# Side-chain requirements of a minibinder for an Lcl C-terminal domain

The surface that the binder covers centres on a patch of aromatic and aliphatic side chains, bordered by charged residues and by loops rich in glycine, serine and threonine. It belongs to an Lcl C-terminal domain-containing protein from Nitrospinota, and the binder is a helical minibinder of 65 residues. All structures and outcomes here are computed predictions, not experimental measurements.

Target sequence: MEADLLWSKNDSRQELAKWLNWDEAKAYAKACNEQKYLGYSDWRLPAKSELRNLFKNSDAYRELFLNEPKKIKQVVSNYKGGGESSFWTCETRFDSYAWKSYFPSGKELCVDPQVSTTGTSIRLVRDL

Starting binder sequence: SSEEDIEEIEELLEIIEEFMEYLKEMLEEAEEEGGSEEYIEEIKGMIQELAIHMKKFSALLEELQ

In silico complex, binder last:
């Protein structure tokens, strides 16, 4: 059963002005904990299910999918990720591939954690 | 099981193919509309990433069959 969560208000792109691969995202979380980012030292990468819930409960996410699928390109074009933003998770598959989740589509893809990736960042989470 | 892995890899390949088609369309539009060089290079980078993973998953699928 999922516990109550606290999400960081900014993602790593907002904080660093650059995109990260998965290994770099893990290093970012570690650095944030060492420096007590936002006053906390127990930040972690989210699970896929936690991002699904975040996306599902967002008013912007629901409105885009229910009303105007074509407007998705306009709303997310500034992220420059093919009309999508993507976010790292803590989960792996096929021995070492790392999962990321896309917004607004909700699609999930696993990738080599060391391959450079454009448009992927991390939003840290902690258990309350 | 290898059957569950095969199905999941096939789904991942479908997702990759959809994104590749979408990104190629966006690239065409950006080049015709005079999009910024930075934006065009970002789209090309995403296409390259997906092509890498298409090859990796195709090889893995071949190995499991």

The binder's first helix lies against target Phe94, Trp99 and Leu109 and forms salt bridges with target Arg93 and Lys107. Its second helix runs from target Thr118, past Val115 and Asp112, to Phe94. Each candidate carries substitutions in the binder and is compared with the baseline, the best design up to that point.

## 1. Position 56

Leucine in place of Lys56 has a predicted consequence for complex formation: a large loss. In the baseline, this second-helix lysine forms a salt bridge with target Asp112, whereas the candidate cannot be placed reliably on the target. Leucine probably leaves the carboxylate without a partner.

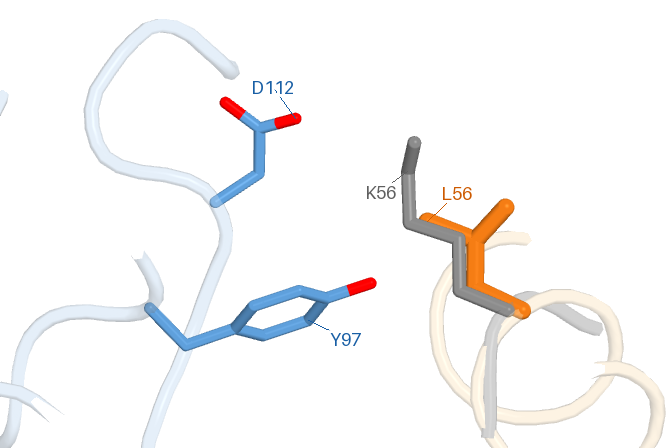
Leucine in place of Lys56, overlaid on the baseline pose near target Tyr97 and Asp112, with the old side chain gray, the new one orange and target residues blue. The close-ups each come from a single predicted structure, whose polar contacts are dashed; the description keeps to bonds found in a majority of the models.

## 2. Positions 22 and 57

With leucine in place of Tyr22 and isoleucine in place of Phe57, predicted binding strength shrinks sharply. Tyr22 only grazes target Gly82 and Gly83, while Phe57 rests against target Phe94, Tyr97 and Cys110. The candidate has no dependable pose. Losing a ring from that aromatic cluster is a plausible cause, but the substitutions are not separated.

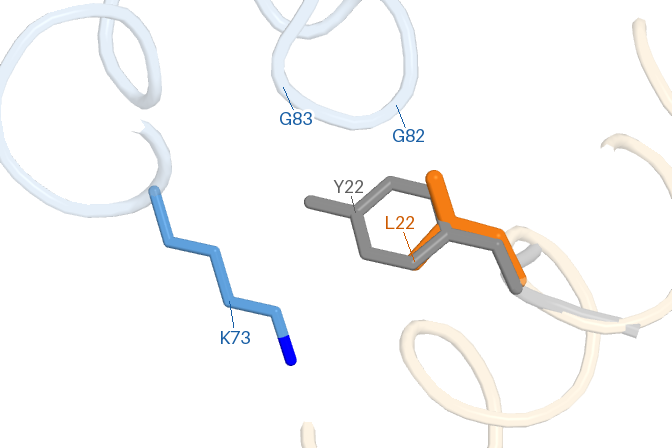
Leucine in place of Tyr22, overlaid on the baseline pose near target Lys73, Gly82 and Gly83.

## 3. Position 42

With lysine in place of Glu42, the binder is expected to bind about equally well. The glutamate lies against target Lys80 and Thr118; the lysine meets target Trp19 and Gly119 and hydrogen-bonds to the backbone of target Glu84. Binder Glu38 also gains a salt bridge with target Arg13. This edge seems to accommodate either charge by exchanging partners. The baseline is retained.

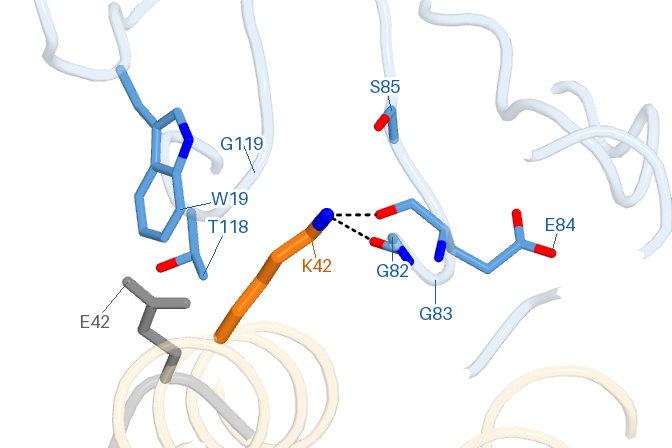
Lysine in place of Glu42, with target Trp19, Glu84, Thr118 and Gly119.

## 4. Positions 46 and 50

Tyrosine in place of Met46, with isoleucine in place of Leu50, seems in the model to strongly disfavor complex formation. Met46 lies against target Gly81 and Thr118, and Leu50 just reaches target Leu109. No credible arrangement emerges for the candidate. A rigid ring may crowd the loops, or the branched isoleucine may disturb helix packing.

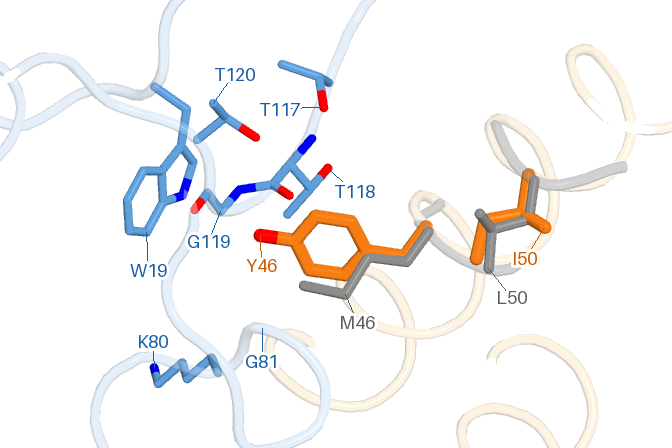
Tyrosine in place of Met46 and isoleucine in place of Leu50, overlaid on the baseline pose near target Gly81 and Thr118.

## 5. Position 46

The candidate with threonine in place of Met46 is predicted to show weaker binding than the baseline. Threonine loses target Gly81 and hardly reaches Thr118. Binder Glu49 gains a hydrogen bond to the backbone of target Thr117, but binder Leu12, Glu42 and His53 each give up a contact. Methionine's flexible reach appears to suit this gap.

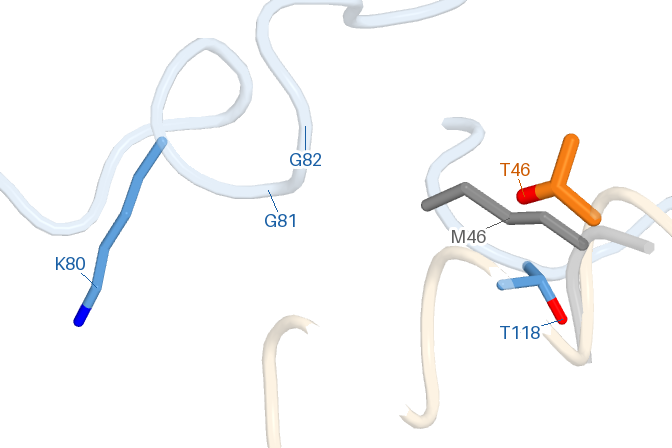
Threonine in place of Met46, with target Lys80, Gly81, Gly82 and Thr118.

## 6. Position 39

Arginine in place of Tyr39 boosts predicted binding. Neither side chain, on the second helix, touches the target steadily, so direct contacts do not explain the result. Elsewhere, binder Glu42 gains a hydrogen bond to target Trp19 and Glu49 settles against target Ser116 and Thr118, while Leu12, Glu42 and His53 each lose a contact. The helix may sit a little differently. This candidate becomes the baseline, carrying Arg39 forward.

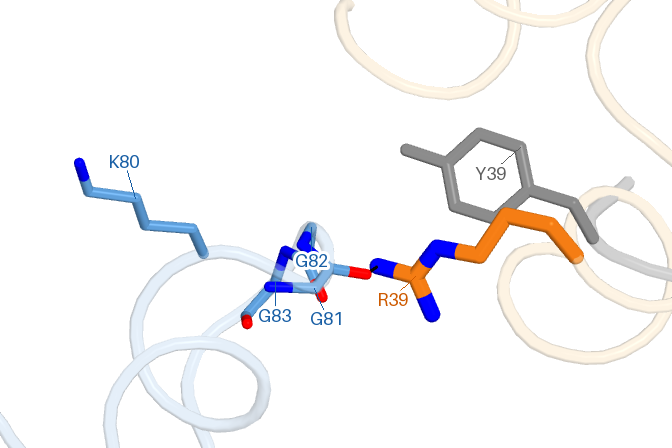
Arginine in place of Tyr39, with target Lys80 through Gly83.

## 7. Positions 8 and 26

For leucine in place of Glu8 and arginine in place of Met26, the computed consequence is a large loss of binding. Leucine keeps the first helix's packing against target Arg93, Phe94 and Trp99 but cannot form the salt bridge with Arg93. Arg26 lies against target Gly82, where methionine only brushed Gly83, and binder Glu42 loses its bond to target Trp19. The missing charge pair is a likely contributor, though not isolated here.

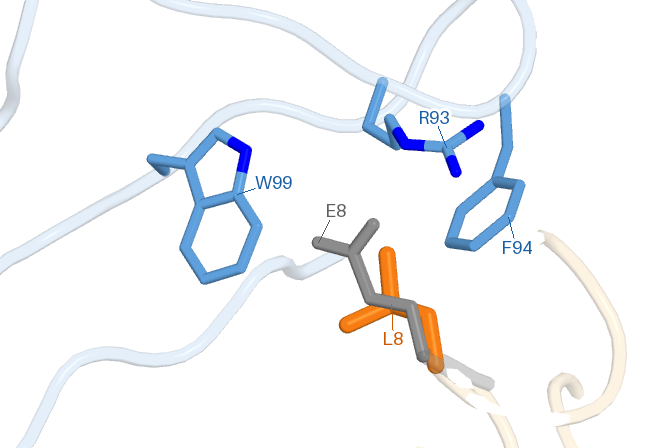
Leucine in place of Glu8, with target Arg93, Phe94 and Trp99.

## 8. Positions 10 and 57

With lysine in place of Glu10 and tyrosine in place of Phe57, modelled binding strength falls steeply. Glu10 has no persistent target contact, whereas Phe57 sits among target Phe94, Tyr97 and Cys110. The candidate's position is unresolved. A hydroxyl may fit poorly in this largely nonpolar site, although the charge reversal could also matter.

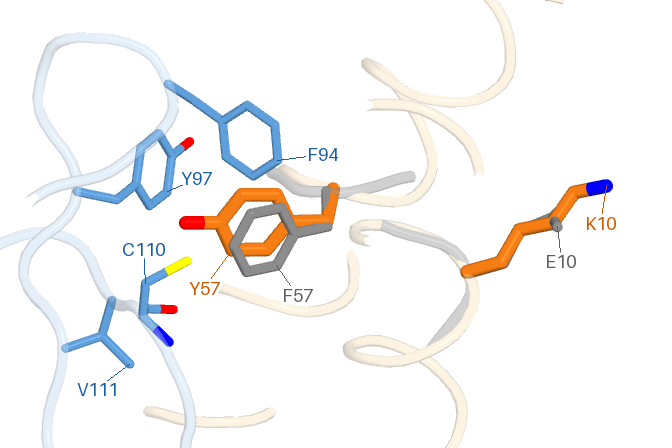
Tyrosine in place of Phe57, in the candidate also bearing lysine in place of Glu10, overlaid on the baseline pose near target Phe94, Tyr97 and Cys110.

## 9. Position 56

If leucine is put in place of Lys56 on the Arg39 baseline, the binder is expected to bind far worse. The lysine both touches and pairs with target Asp112, and again no reliable pose survives its removal. The same result in two backgrounds supports a need for this charge pair.

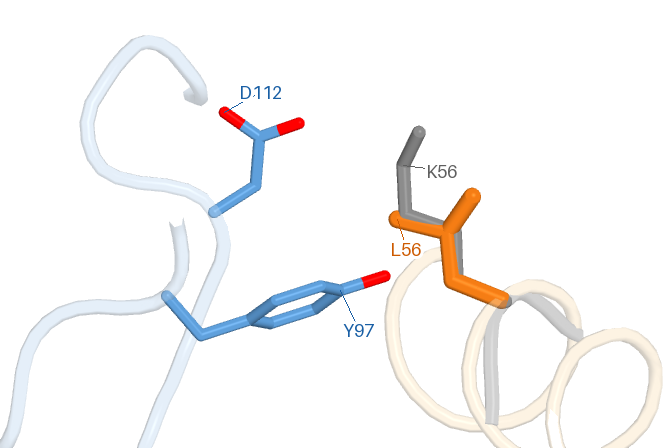
Leucine in place of Lys56, overlaid on the baseline pose near target Tyr97 and Asp112.

## 10. Positions 8 and 50

Leucine in place of Glu8, with histidine in place of Leu50, is predicted to disfavor complex formation. Position 8 again keeps its packing but loses the salt bridge with target Arg93. His50 hydrogen-bonds to target Tyr102, where leucine merely skimmed target Leu109. Meanwhile, binder Ile15 and Phe19 lose contact with Leu109, and Leu12 with target Cys110, suggesting a looser first helix.

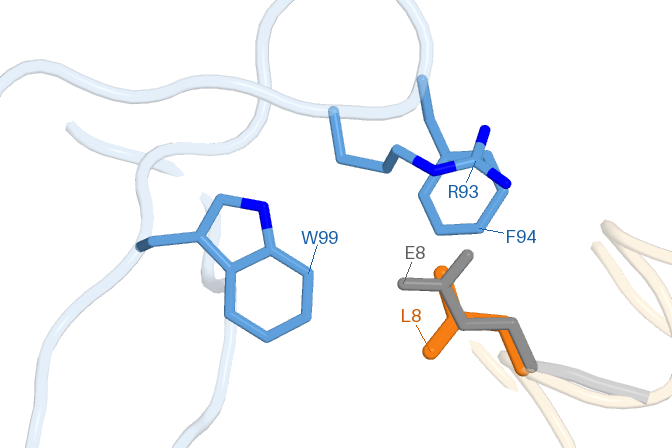
Leucine in place of Glu8, shown beside target Arg93, Phe94 and Trp99.

## 11. Position 8

The candidate with only leucine in place of Glu8 is computed to bind much more weakly than the baseline. Packing against target Arg93, Phe94 and Trp99 persists, which points to the lost salt bridge as the cause. This substitution could by itself account for the result of candidate 7. The milder loss in candidate 10 suggests that His50 partly compensates, perhaps through target Tyr102.

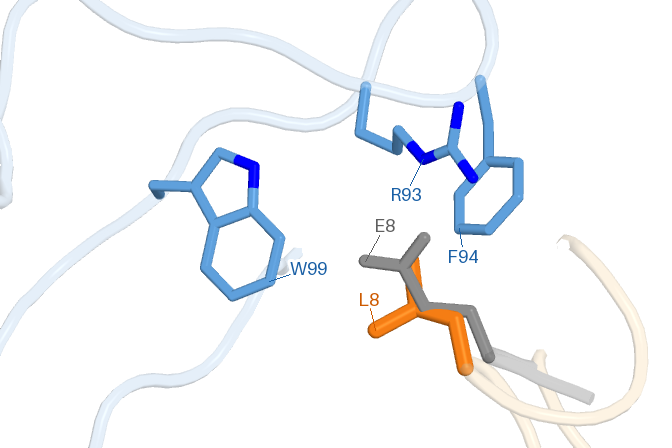
Leucine in place of Glu8, with the target residues Arg93, Phe94 and Trp99.

## 12. Positions 19 and 53

Valine in place of Phe19, with tyrosine in place of His53, greatly reduces predicted binding. Binder Phe19 covers target Tyr102, Lys107 and Leu109 on the strands, and His53 fits against target Val111, Asp112 and Val115. The candidate finds no settled position. Valine may leave a cavity and tyrosine may be too large, but their contributions cannot be distinguished.

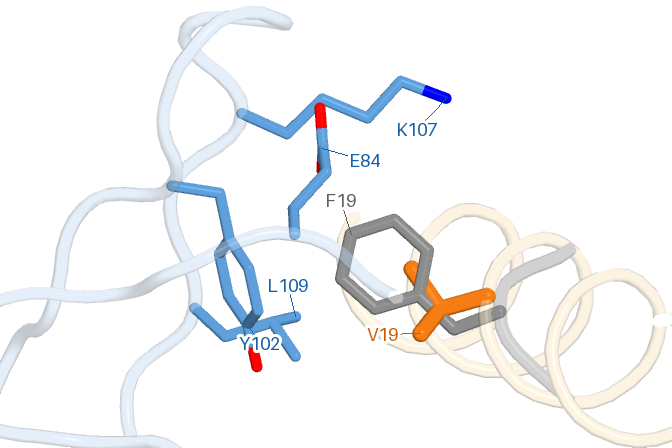
Valine in place of Phe19, overlaid on the baseline pose near target Tyr102, Lys107 and Leu109.

## 13. Positions 15 and 56

For phenylalanine in place of Ile15 and isoleucine in place of Lys56, the predicted consequence is a severe loss of binding. Ile15 rests on target Leu109 and Lys56 pairs with target Asp112; the candidate's pose is uncertain. Like leucine, isoleucine removes the charge at position 56, which may suffice, so little can be concluded about Phe15.

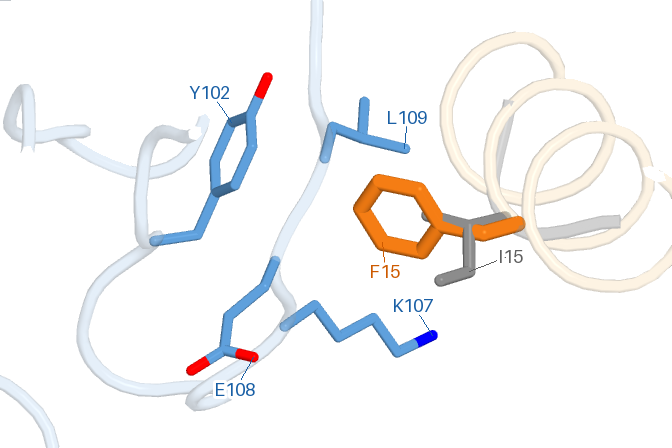
Phenylalanine in place of Ile15, overlaid on the baseline pose near target Tyr102, Lys107 and Leu109.

## 14. Positions 18 and 49

With lysine in place of both Glu18 and Glu49, expected binding strength drops sharply. Glu18 forms a salt bridge with target Lys107, and Glu49 lies along target Val115 to Thr118, hydrogen-bonding to Ser116 and Thr118. No trustworthy complex is obtained. Lys18 would face a like charge and Lys49 cannot accept hydrogen bonds, so either could be responsible.

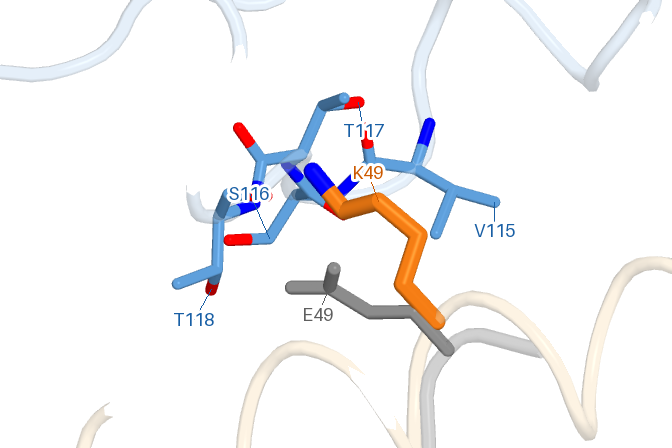
Lysine in place of Glu49, overlaid on the baseline pose near target Val115 through Thr118.

## 15. Positions 5 and 60

Given glutamate in place of Asp5 and valine in place of Leu60, the binder is predicted to bind far worse. Both original residues touch target Phe94, one from each helix, and Asp5 also pairs with target Arg93. The candidate cannot be positioned with confidence. The longer acid may misalign the salt bridge, or valine may fall short of the ring.

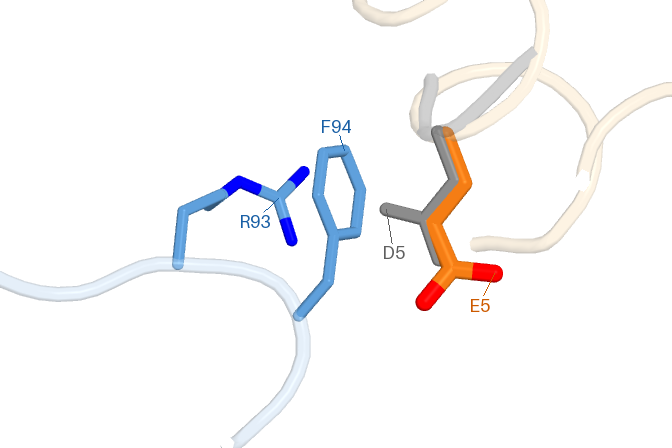
Glutamate in place of Asp5, overlaid on the baseline pose near target Arg93 and Phe94.

## 16. Positions 9 and 42

Phenylalanine in place of Ile9, with arginine in place of Glu42, seems in the model to heavily disfavor complex formation. Ile9 lies against target Phe94, while Glu42 hydrogen-bonds to target Trp19 and touches Thr118. The candidate lacks a well-defined pose. Since lysine was tolerated at position 42, crowding at Phe94 is plausible, but that tolerance predates the Trp19 hydrogen bond and may not extend to arginine.

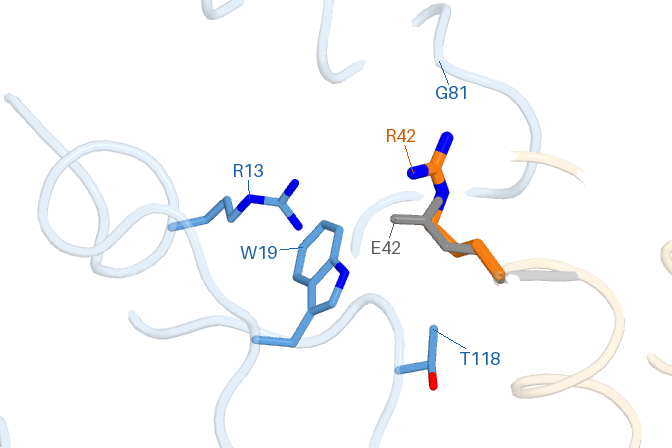
Arginine in place of Glu42, overlaid on the baseline pose near target Arg13, Trp19, Gly81 and Thr118.

## 17. Positions 45 and 60

The candidate with asparagine in place of Gly45 and methionine in place of Leu60 is predicted to show stronger binding than the baseline. Asn45 packs against target Thr118, which glycine scarcely reached, and Met60 preserves the contact with target Phe94. Binder Arg39 and His53 gain hydrogen bonds to the backbones of target Gly83 and Asp112, respectively. Fuller packing may seat the second helix better, though neither substitution can be credited alone. Both are carried forward.

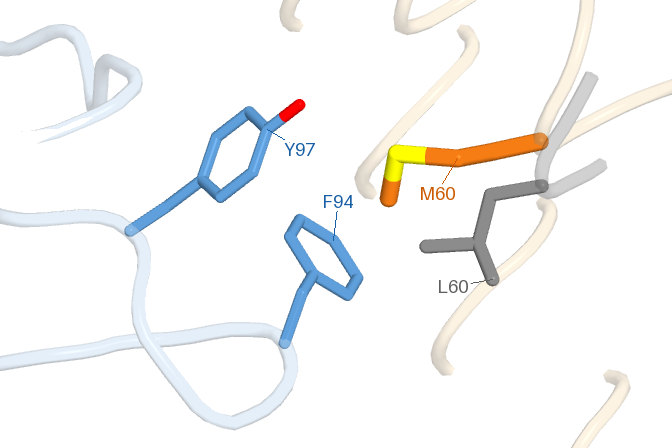
Methionine in place of Leu60, with target Phe94 and Tyr97.

## What the target asks of a binder

The best design is candidate 17, which carries Arg39, Asn45 and Met60. Its modelled interface is confident, and its predicted binding is far better than that of the starting design.

Final binder sequence: SSEEDIEEIEELLEIIEEFMEYLKEMLEEAEEEGGSEERIEEIKNMIQELAIHMKKFSAMLEELQ

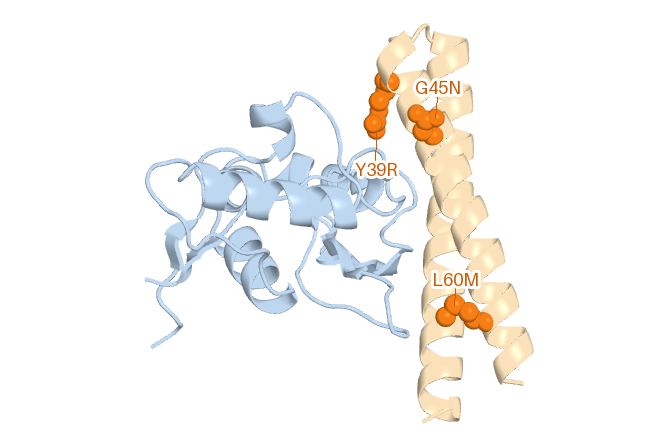
The whole final complex, with the target pale blue, the binder pale orange and the side chains that differ from the start as orange spheres.

The predictions favor a nonpolar centre flanked by complementary charges. Binder Ile9, Leu12, Phe57 and Met60 surround target Phe94, while Leu12, Ile15 and Ile16 cover target Leu109 and Phe19 meets target Tyr102. The clearest requirements are an acid at binder position 8 for target Arg93 and a positive side chain at position 56 for target Asp112. Binder Asp5 and Glu18 add salt bridges with target Arg93 and Lys107.

Along the target loop from Asp112 to Thr118, the predictions favor keeping the hydrogen bonds of binder Glu49 and His53, together with a long, flexible residue at position 46. Arginine is preferred to tyrosine at position 39, and Asn45 and Met60 are favored as a pair. Position 42 accepts lysine, at least in the starting design.

Chiefly to be avoided are nonpolar replacements for Glu8 or Lys56, even where packing is preserved, and shortening Met46 to threonine. The predictions also argue against resizing the side chains of the nonpolar centre or reversing the charges of Glu18 and Glu49, although that evidence comes only from paired substitutions.